The target was a bacterial protein containing an alkylhydroperoxidase AhpD family core domain. Its binding site was a largely helical surface on which hydrophobic and aromatic side chains lay among charged ones. All structures here, and all effects on binding, came from computational prediction and were not measured in the laboratory.

Target sequence: MTTHAPRTPWARVAPDALQAMLALEETAGGQLDPTLRELVRMRASGLNGCAYCLDLHAHDALAQGESLQRLVTVAAWEEARHLFTEREQAALALTDAVTRLGEYGVPDAVWDGAAAHFDEKELVRLLLAIVTINAWNRLGVATRLHVKERA

Starting binder, 69 residues: GLKEEKEKLEEEFEAFQSRFRYAIRQKEAEADDNEEDKEEIEELKNEYEIEYKEYKKLIDKAEKELEDQ

Structure prediction before any mutation:
Amino acid sequence: MTTHAPRTPWARVAPDALQAMLALEETAGGQLDPTLRELVRMRASGLNGCAYCLDLHAHDALAQGESLQRLVTVAAWEEARHLFTEREQAALALTDAVTRLGEYGVPDAVWDGAAAHFDEKELVRLLLAIVTINAWNRLGVATRLHVKERA
Amino acid sequence: GLKEEKEKLEEEFEAFQSRFRYAIRQKEAEADDNEEDKEEIEELKNEYEIEYKEYKKLIDKAEKELEDQ
Repeated sequence: MTTHAPRTPWARVAPDALQAMLALEETAGGQLDPTLRELVRMRASGLNGCAYCLDLHAHDALAQGESLQRLVTVAAWEEARHLFTEREQAALALTDAVTRLGEYGVPDAVWDGAAAHFDEKELVRLLLAIVTINAWNRLGVATRLHVKERA
Repeated sequence: GLKEEKEKLEEEFEAFQSRFRYAIRQKEAEADDNEEDKEEIEELKNEYEIEYKEYKKLIDKAEKELEDQ
């Protein structure tokens, strides 16, 4: 068995589920600062191993003017903190905690760190953006969404 | 005021773009190489272009009104 063939086309099978995902995306990531949003998406996609999502969001970030250096180092952002603002670091820490929910959930220190840099409305949008990209990641990985070669 | 109205419109424009981008890309990722799938995607892209131009027209108008103030 050497192929990594796509599985079910879930959005075609359940178009109402696609509409629900798009509505959630619009209220979550669509209302977050685009630079921060793409960092969150890249970090979560890397943690969840979604190659399709990594390819997609890296190209989106580059098109918005993001640096290659930040894009490749966000996977190890704790070793490259100086490349990210404190606000970005707080968002990435929250991304890590929410994506890799452990026995104790999201530690108080992580939540408080995010709350220090995001007002309540912003923090809710950030949290929803993290949850939403995690949902996209899981659907893509579970259904083996294909990463096409680029020209 | 005019500045706040322009900013709200720009936020709506960004959300609109994000929604269509995800929809088109998901359908492209699932598409087979057949005419029915290609037509569905093309229709979605055409809808996007129409609304994109309308948003750009509204934002340009708002910017001109702000400059004339």

The binder met the target mainly through its first helix. Binder Y22 lay against target E25, R41, H57 and W136, while binder E14, R19 and R25 formed salt bridges with target R37, E26 and D60, respectively. Further along, binder E30, D32 and D37 gathered around target R12. All mutations were made in the binder, and each trial was built on and compared with the incumbent, the best design up to that point.

In trial 1, Y22->K made predicted binding much weaker, and the starting design was kept. The tyrosine had hydrogen-bonded to target R41 and H57 and rested against W136. The lysine variant could not be placed reliably, perhaps because a charge suited this partly aromatic pocket poorly.

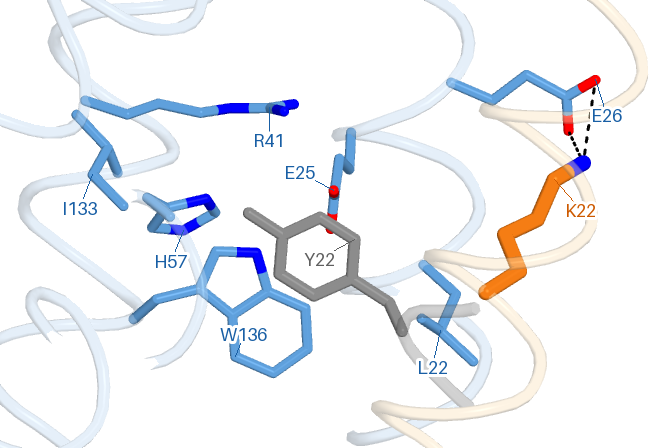
Y22->K near target E25, R41, H57 and W136, with the old side chain in gray, the new one in orange and target residues in blue. Dashes in these pictures mark polar contacts in a single prediction; some don't hold up in repeat predictions, and the text doesn't count them.

Trial 2 introduced A15->G, which gave much stronger predicted binding and became the incumbent. Both residues only grazed target E26. However, binder S18 gained hydrogen bonds to target E25 and R41, binder Y22 left R41, and binder R21 no longer sat near the like charge of target R37. Removing the methyl group may have let the helix settle more favorably.

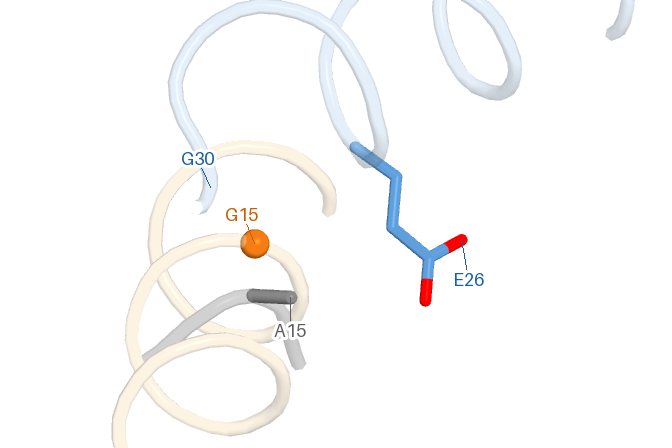
A15->G with target E26 and G30.

With Y22->M in trial 3, predicted binding was much weaker, and the mutation was dropped. Methionine retained contact with target E25 and W136 and reached L56, but lost the packing and hydrogen bond with H57. That loss may have mattered in this particular background.

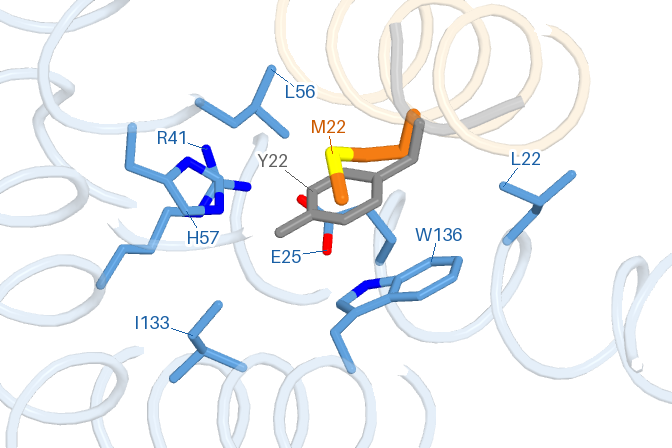
Y22->M with target E25, L56, H57 and W136.

Trial 4 tested R19->L; predicted binding became far weaker and the incumbent stood. Arginine had lain across target L22 and E26, pairing with E26 and hydrogen-bonding to Q19 and the L22 backbone. No dependable pose emerged for leucine, whose branched, nonpolar side chain may have fitted badly beside the glutamate.

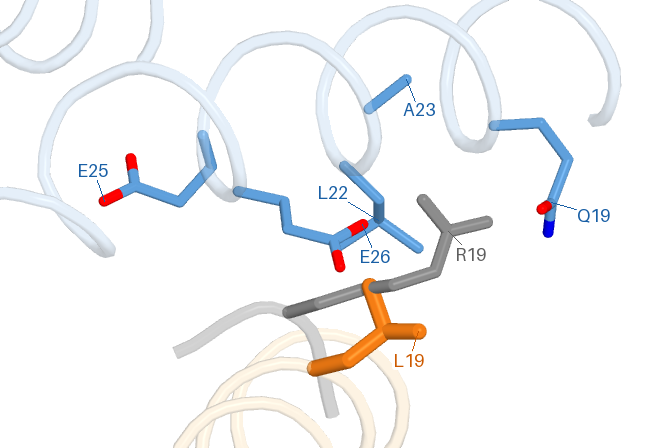
R19->L with target Q19, L22 and E26.

K64->A, in trial 5, left predicted binding essentially unchanged and was not adopted. Neither residue at this second-helix position made lasting contact with the target.

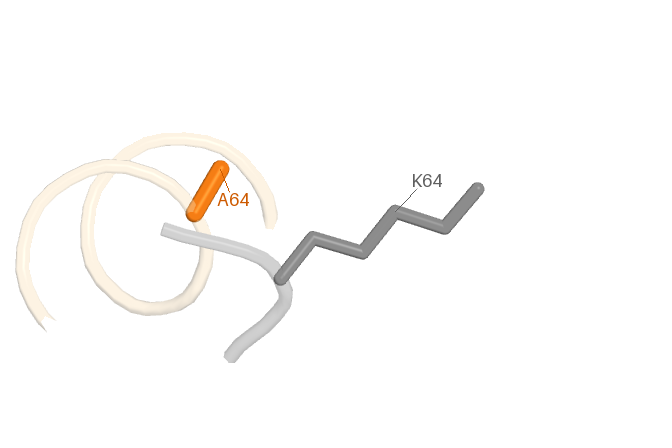
K64->A, with no target residue near enough to be drawn.

Trial 6 combined R25->S and L58->E, and stronger predicted binding made this the incumbent. Serine gave up the salt bridge to target D60 but added a hydrogen bond to target Y52, keeping the backbone bond to that residue and the contact with L56. Binder R21 now lay against target L56 and D60, and binder Y22 also reached L56. Position 58, in the second helix, stayed off the interface. The smaller serine may have made room for its neighbors, although the two mutations were not separated.

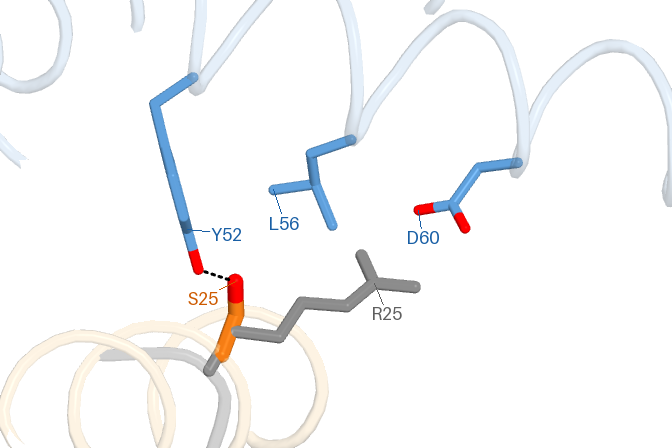
R25->S with target Y52, L56 and D60.

In trial 7, E14->Y with Y22->L produced little change in predicted binding, so the incumbent remained. Tyrosine at 14 still covered target G30 and P34, without the salt bridge to R37. Leucine at 22 held target E25 and W136 but lost L56 and H57. The contacts did not reveal why these losses were tolerated.

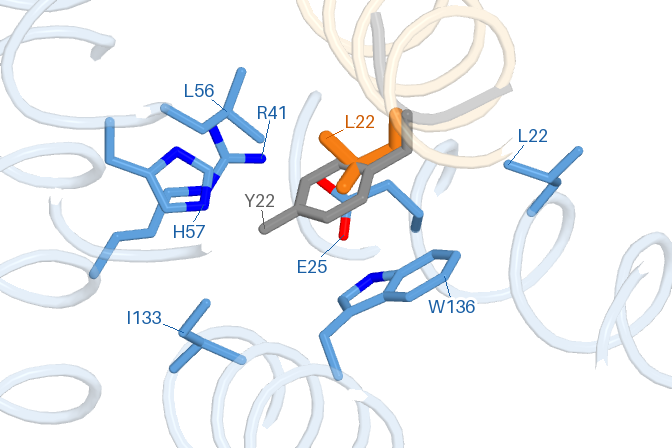
Y22->L with target E25, L56, H57 and W136.

Trial 8 paired Y22->D with D37->N. Predicted binding was far weaker, and both were discarded. The pair removed the ring in the central pocket and the charge that had bridged to target R12, and the complex could not be modelled with confidence. An aspartate near target E25 might have been repelled, but either mutation could have been responsible.

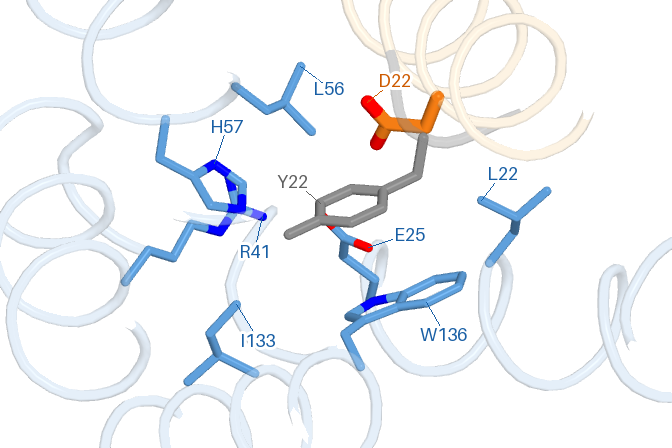
Y22->D with target E25, R41, H57 and W136.

F16->M and Y52->K, in trial 9, strengthened predicted binding and were carried forward. Position 16 only brushed target E26 before and after, and binder position 52, in the second helix, had no persistent target contact. Binder R19 lost its hydrogen bond to target Q19, and binder R21 left target L56. These changes did not explain the gain.

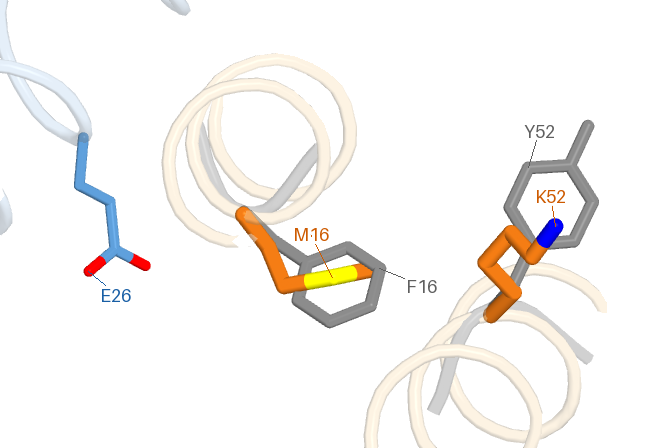
F16->M and Y52->K, with target E26.

For R19->V with A29->D in trial 10, predicted binding proved much weaker, leaving the incumbent in place. The pose was too uncertain to read new contacts. Valine could not reproduce the salt bridge to target E26 and is poor at forming helices, while aspartate put a charge where alanine had touched target Y52 and L145. Either might have disrupted the fit.

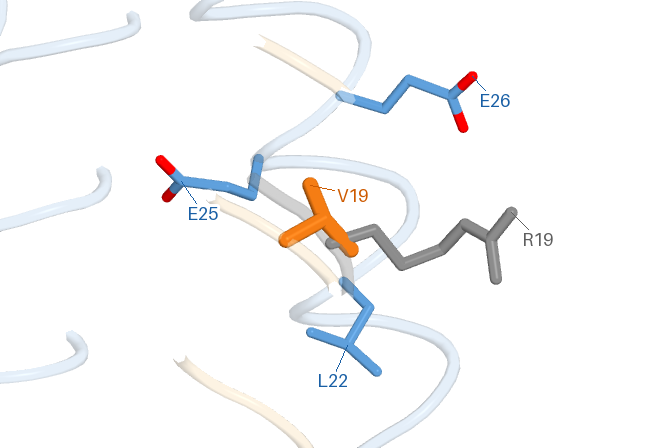
R19->V with target L22 and E26.

Trial 11 brought R21->L and A23->V, which sharply weakened predicted binding and were set aside. Leucine lay against target L56 and D60 in place of the salt bridge to D60, and valine touched target L22 as alanine had. Binder E11 lost its salt bridge to target R125, and binder R19 and A29 lost packing on target E26 and L145, respectively. Such scattered losses suggested that the helix had shifted.

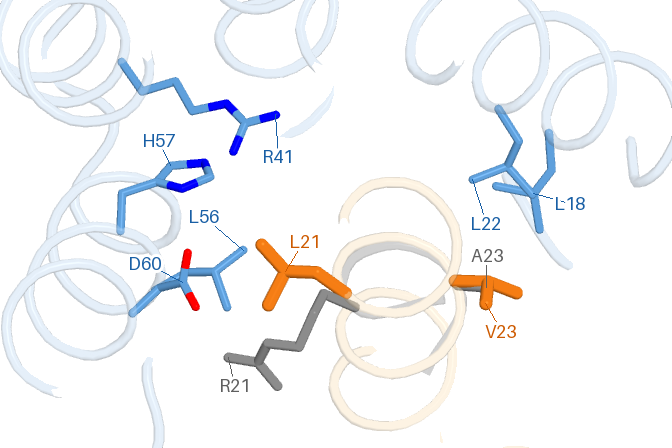
R21->L and A23->V with target L22, L56 and D60.

In trial 12, E14->L and A29->I gave far weaker predicted binding, and neither was kept. Glutamate had touched target P34 and paired with R37, while alanine had fitted against target Y52 and L145. The variant had no credible placement. Because position 14 had already lost its charge without net harm in trial 7, crowding by isoleucine was a plausible but unproven cause.

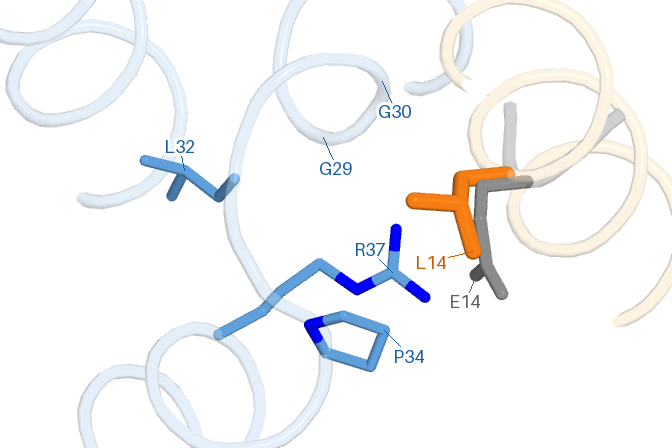
E14->L with target G30, P34 and R37.

G15->M and K27->R made up trial 13, in which predicted binding was much weaker and the incumbent was retained. Methionine pressed on target E26 and G30, which glycine had only skimmed, and position 27 remained at the fringe of target L18. Binder R19 regained target Q19 and binder Y22 regained R41, but the bridge from binder E11 to target R125 disappeared, as did packing of binder S18 on E25 and Y22 on L56. In keeping with trial 2, bulk at 15 may have held the helix away.

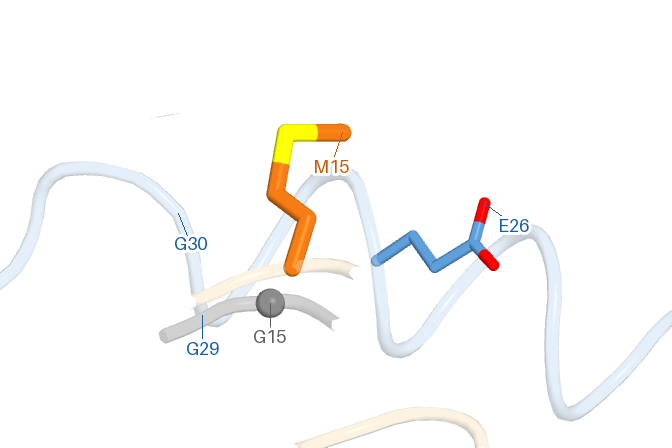
G15->M with target E26, G29 and G30.

Trial 14 joined R19->A with Q26->I, yielding stronger predicted binding and a new incumbent. Alanine kept contact with target E26 but lost the salt bridge and the contact with L22. Glutamine had lain against target W10, A11 and L145, whereas isoleucine packed against target Y52 and W136. The backbone bond to target Y52 persisted at position 26 but was lost at binder S25. A hydrophobic side chain plausibly suited these aromatic residues, though credit could not be divided. The salt bridge at 19 was evidently dispensable here.

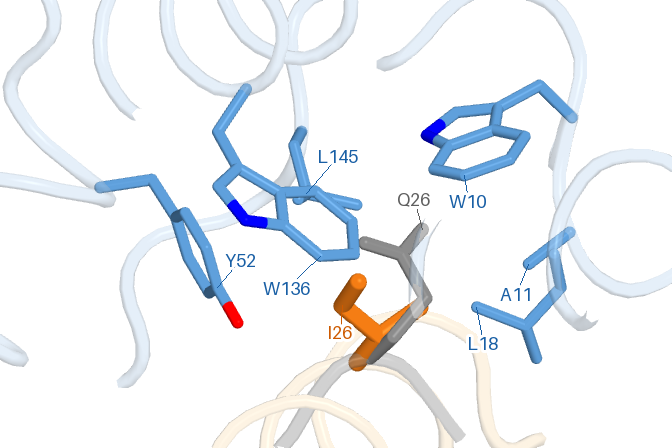
Q26->I with target W10, Y52, W136 and L145.

Predicted binding was weaker with Y22->L and I26->Y in trial 15, and the pair was rejected. Leucine again lost target L56 and H57. Tyrosine at 26 kept W136 and reached W10 and L145 but left target Y52, which binder S25 and A29 picked up through new contacts. Since leucine at 22 had been tolerated in trial 7, the larger ring at 26 was the likelier cause.

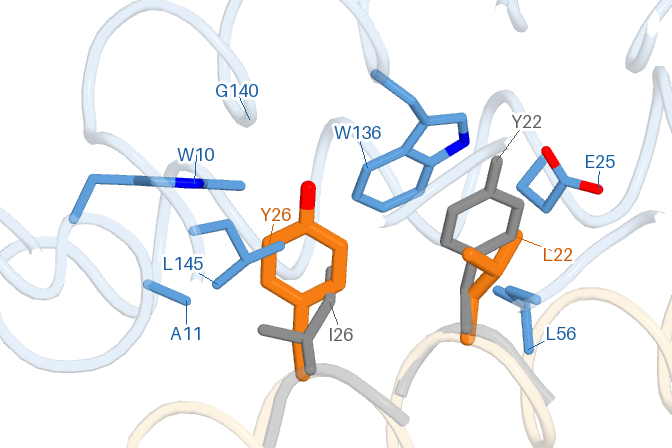
Y22->L and I26->Y with target W10, E25, W136 and L145.

Trial 16, S18->A with D37->N, left predicted binding much weaker, so the incumbent held. Alanine lacked the hydroxyl that had bonded to target E25 and R41, and asparagine touched target R12 without a salt bridge. The helix gained some contacts, including a hydrogen bond from binder E14 to target Q64, but lost others, including binder E11 with target R125 and binder Y22 with E25. Either polar anchor may have been important.

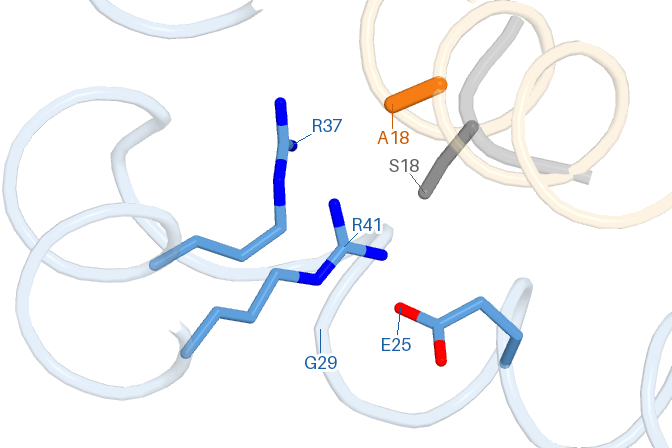
S18->A with target E25, R37 and R41.

In trial 17, R21->K and Y22->M made no clear difference to predicted binding and were not taken up. Lysine scarcely reached target D60, and methionine kept E25, L56 and W136 while losing H57. Binder S25 regained its backbone bond to target Y52, as binder I26 stopped packing against that residue. The contrast with trial 3 suggested that the need for tyrosine depended on the surrounding sequence.

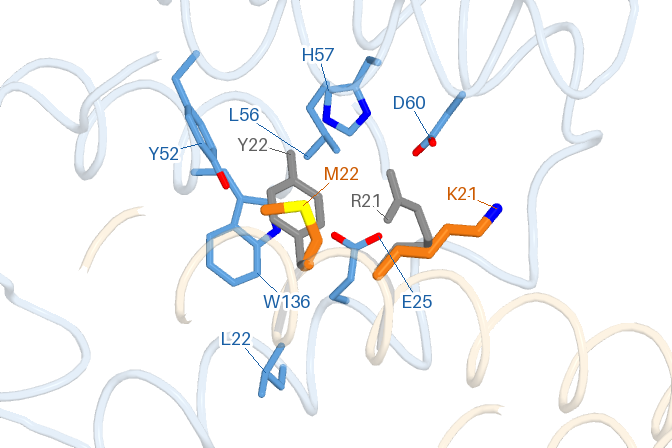
Y22->M and R21->K with target L56, H57, D60 and W136.

Trial 18 applied E14->I and R21->K; predicted binding stayed about level, and the incumbent was unchanged. Isoleucine covered target G30 and P34, but the salt bridges to target R37 and D60 were both lost. Neither bridge therefore appeared essential.

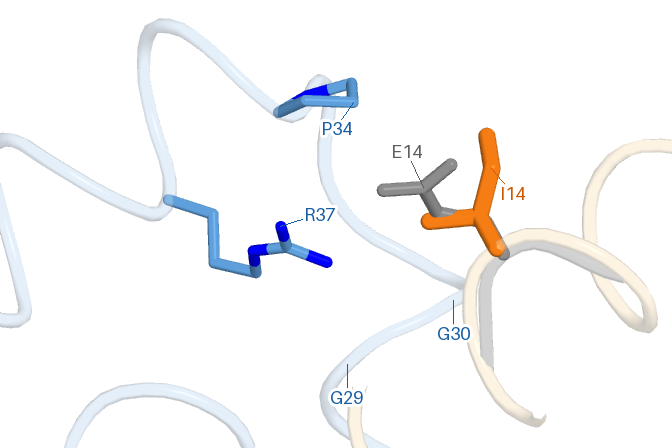
E14->I with target G30, P34 and R37.

The best design overall was that of trial 14, carrying A15->G, F16->M, R19->A, R25->S, Q26->I, Y52->K and L58->E. Its interface was modelled with confidence, and its predicted binding was much stronger than that of the starting binder.

Final sequence: GLKEEKEKLEEEFEGMQSAFRYAISIKEAEADDNEEDKEEIEELKNEYEIEKKEYKKEIDKAEKELEDQ

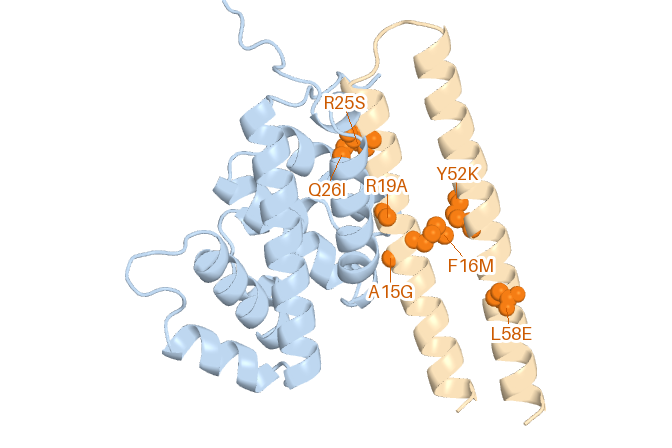
The final complex, with the target in pale blue, the binder in pale orange and side chains that differ from the start as orange spheres.

Overall, the predictions favored a helix lying close to the target, with small residues at binder positions 15, 19, 23 and 29. Only glycine at 15 was shown to help on its own. At the center, they favored tyrosine at 22 against target E25, L56, H57 and W136, with leucine or methionine tolerated in some backgrounds, and isoleucine at 26 against target Y52 and W136. The preferred polar anchors were serine at 18 for target E25 and R41, serine at 25 for target Y52, and aspartate at 37 for target R12. Binder E30, bonded to the backbone of target W10 to R12, and binder E11, paired with target R125, were never varied. The salt bridges from positions 14 and 21 were replaceable. The predictions disfavored lysine at 22 and leucine at 19 and, on evidence from paired mutations, aspartate at 22, tyrosine at 26, larger side chains at 15, 23 and 29, and loss of the hydroxyl at 18 or the charge at 37.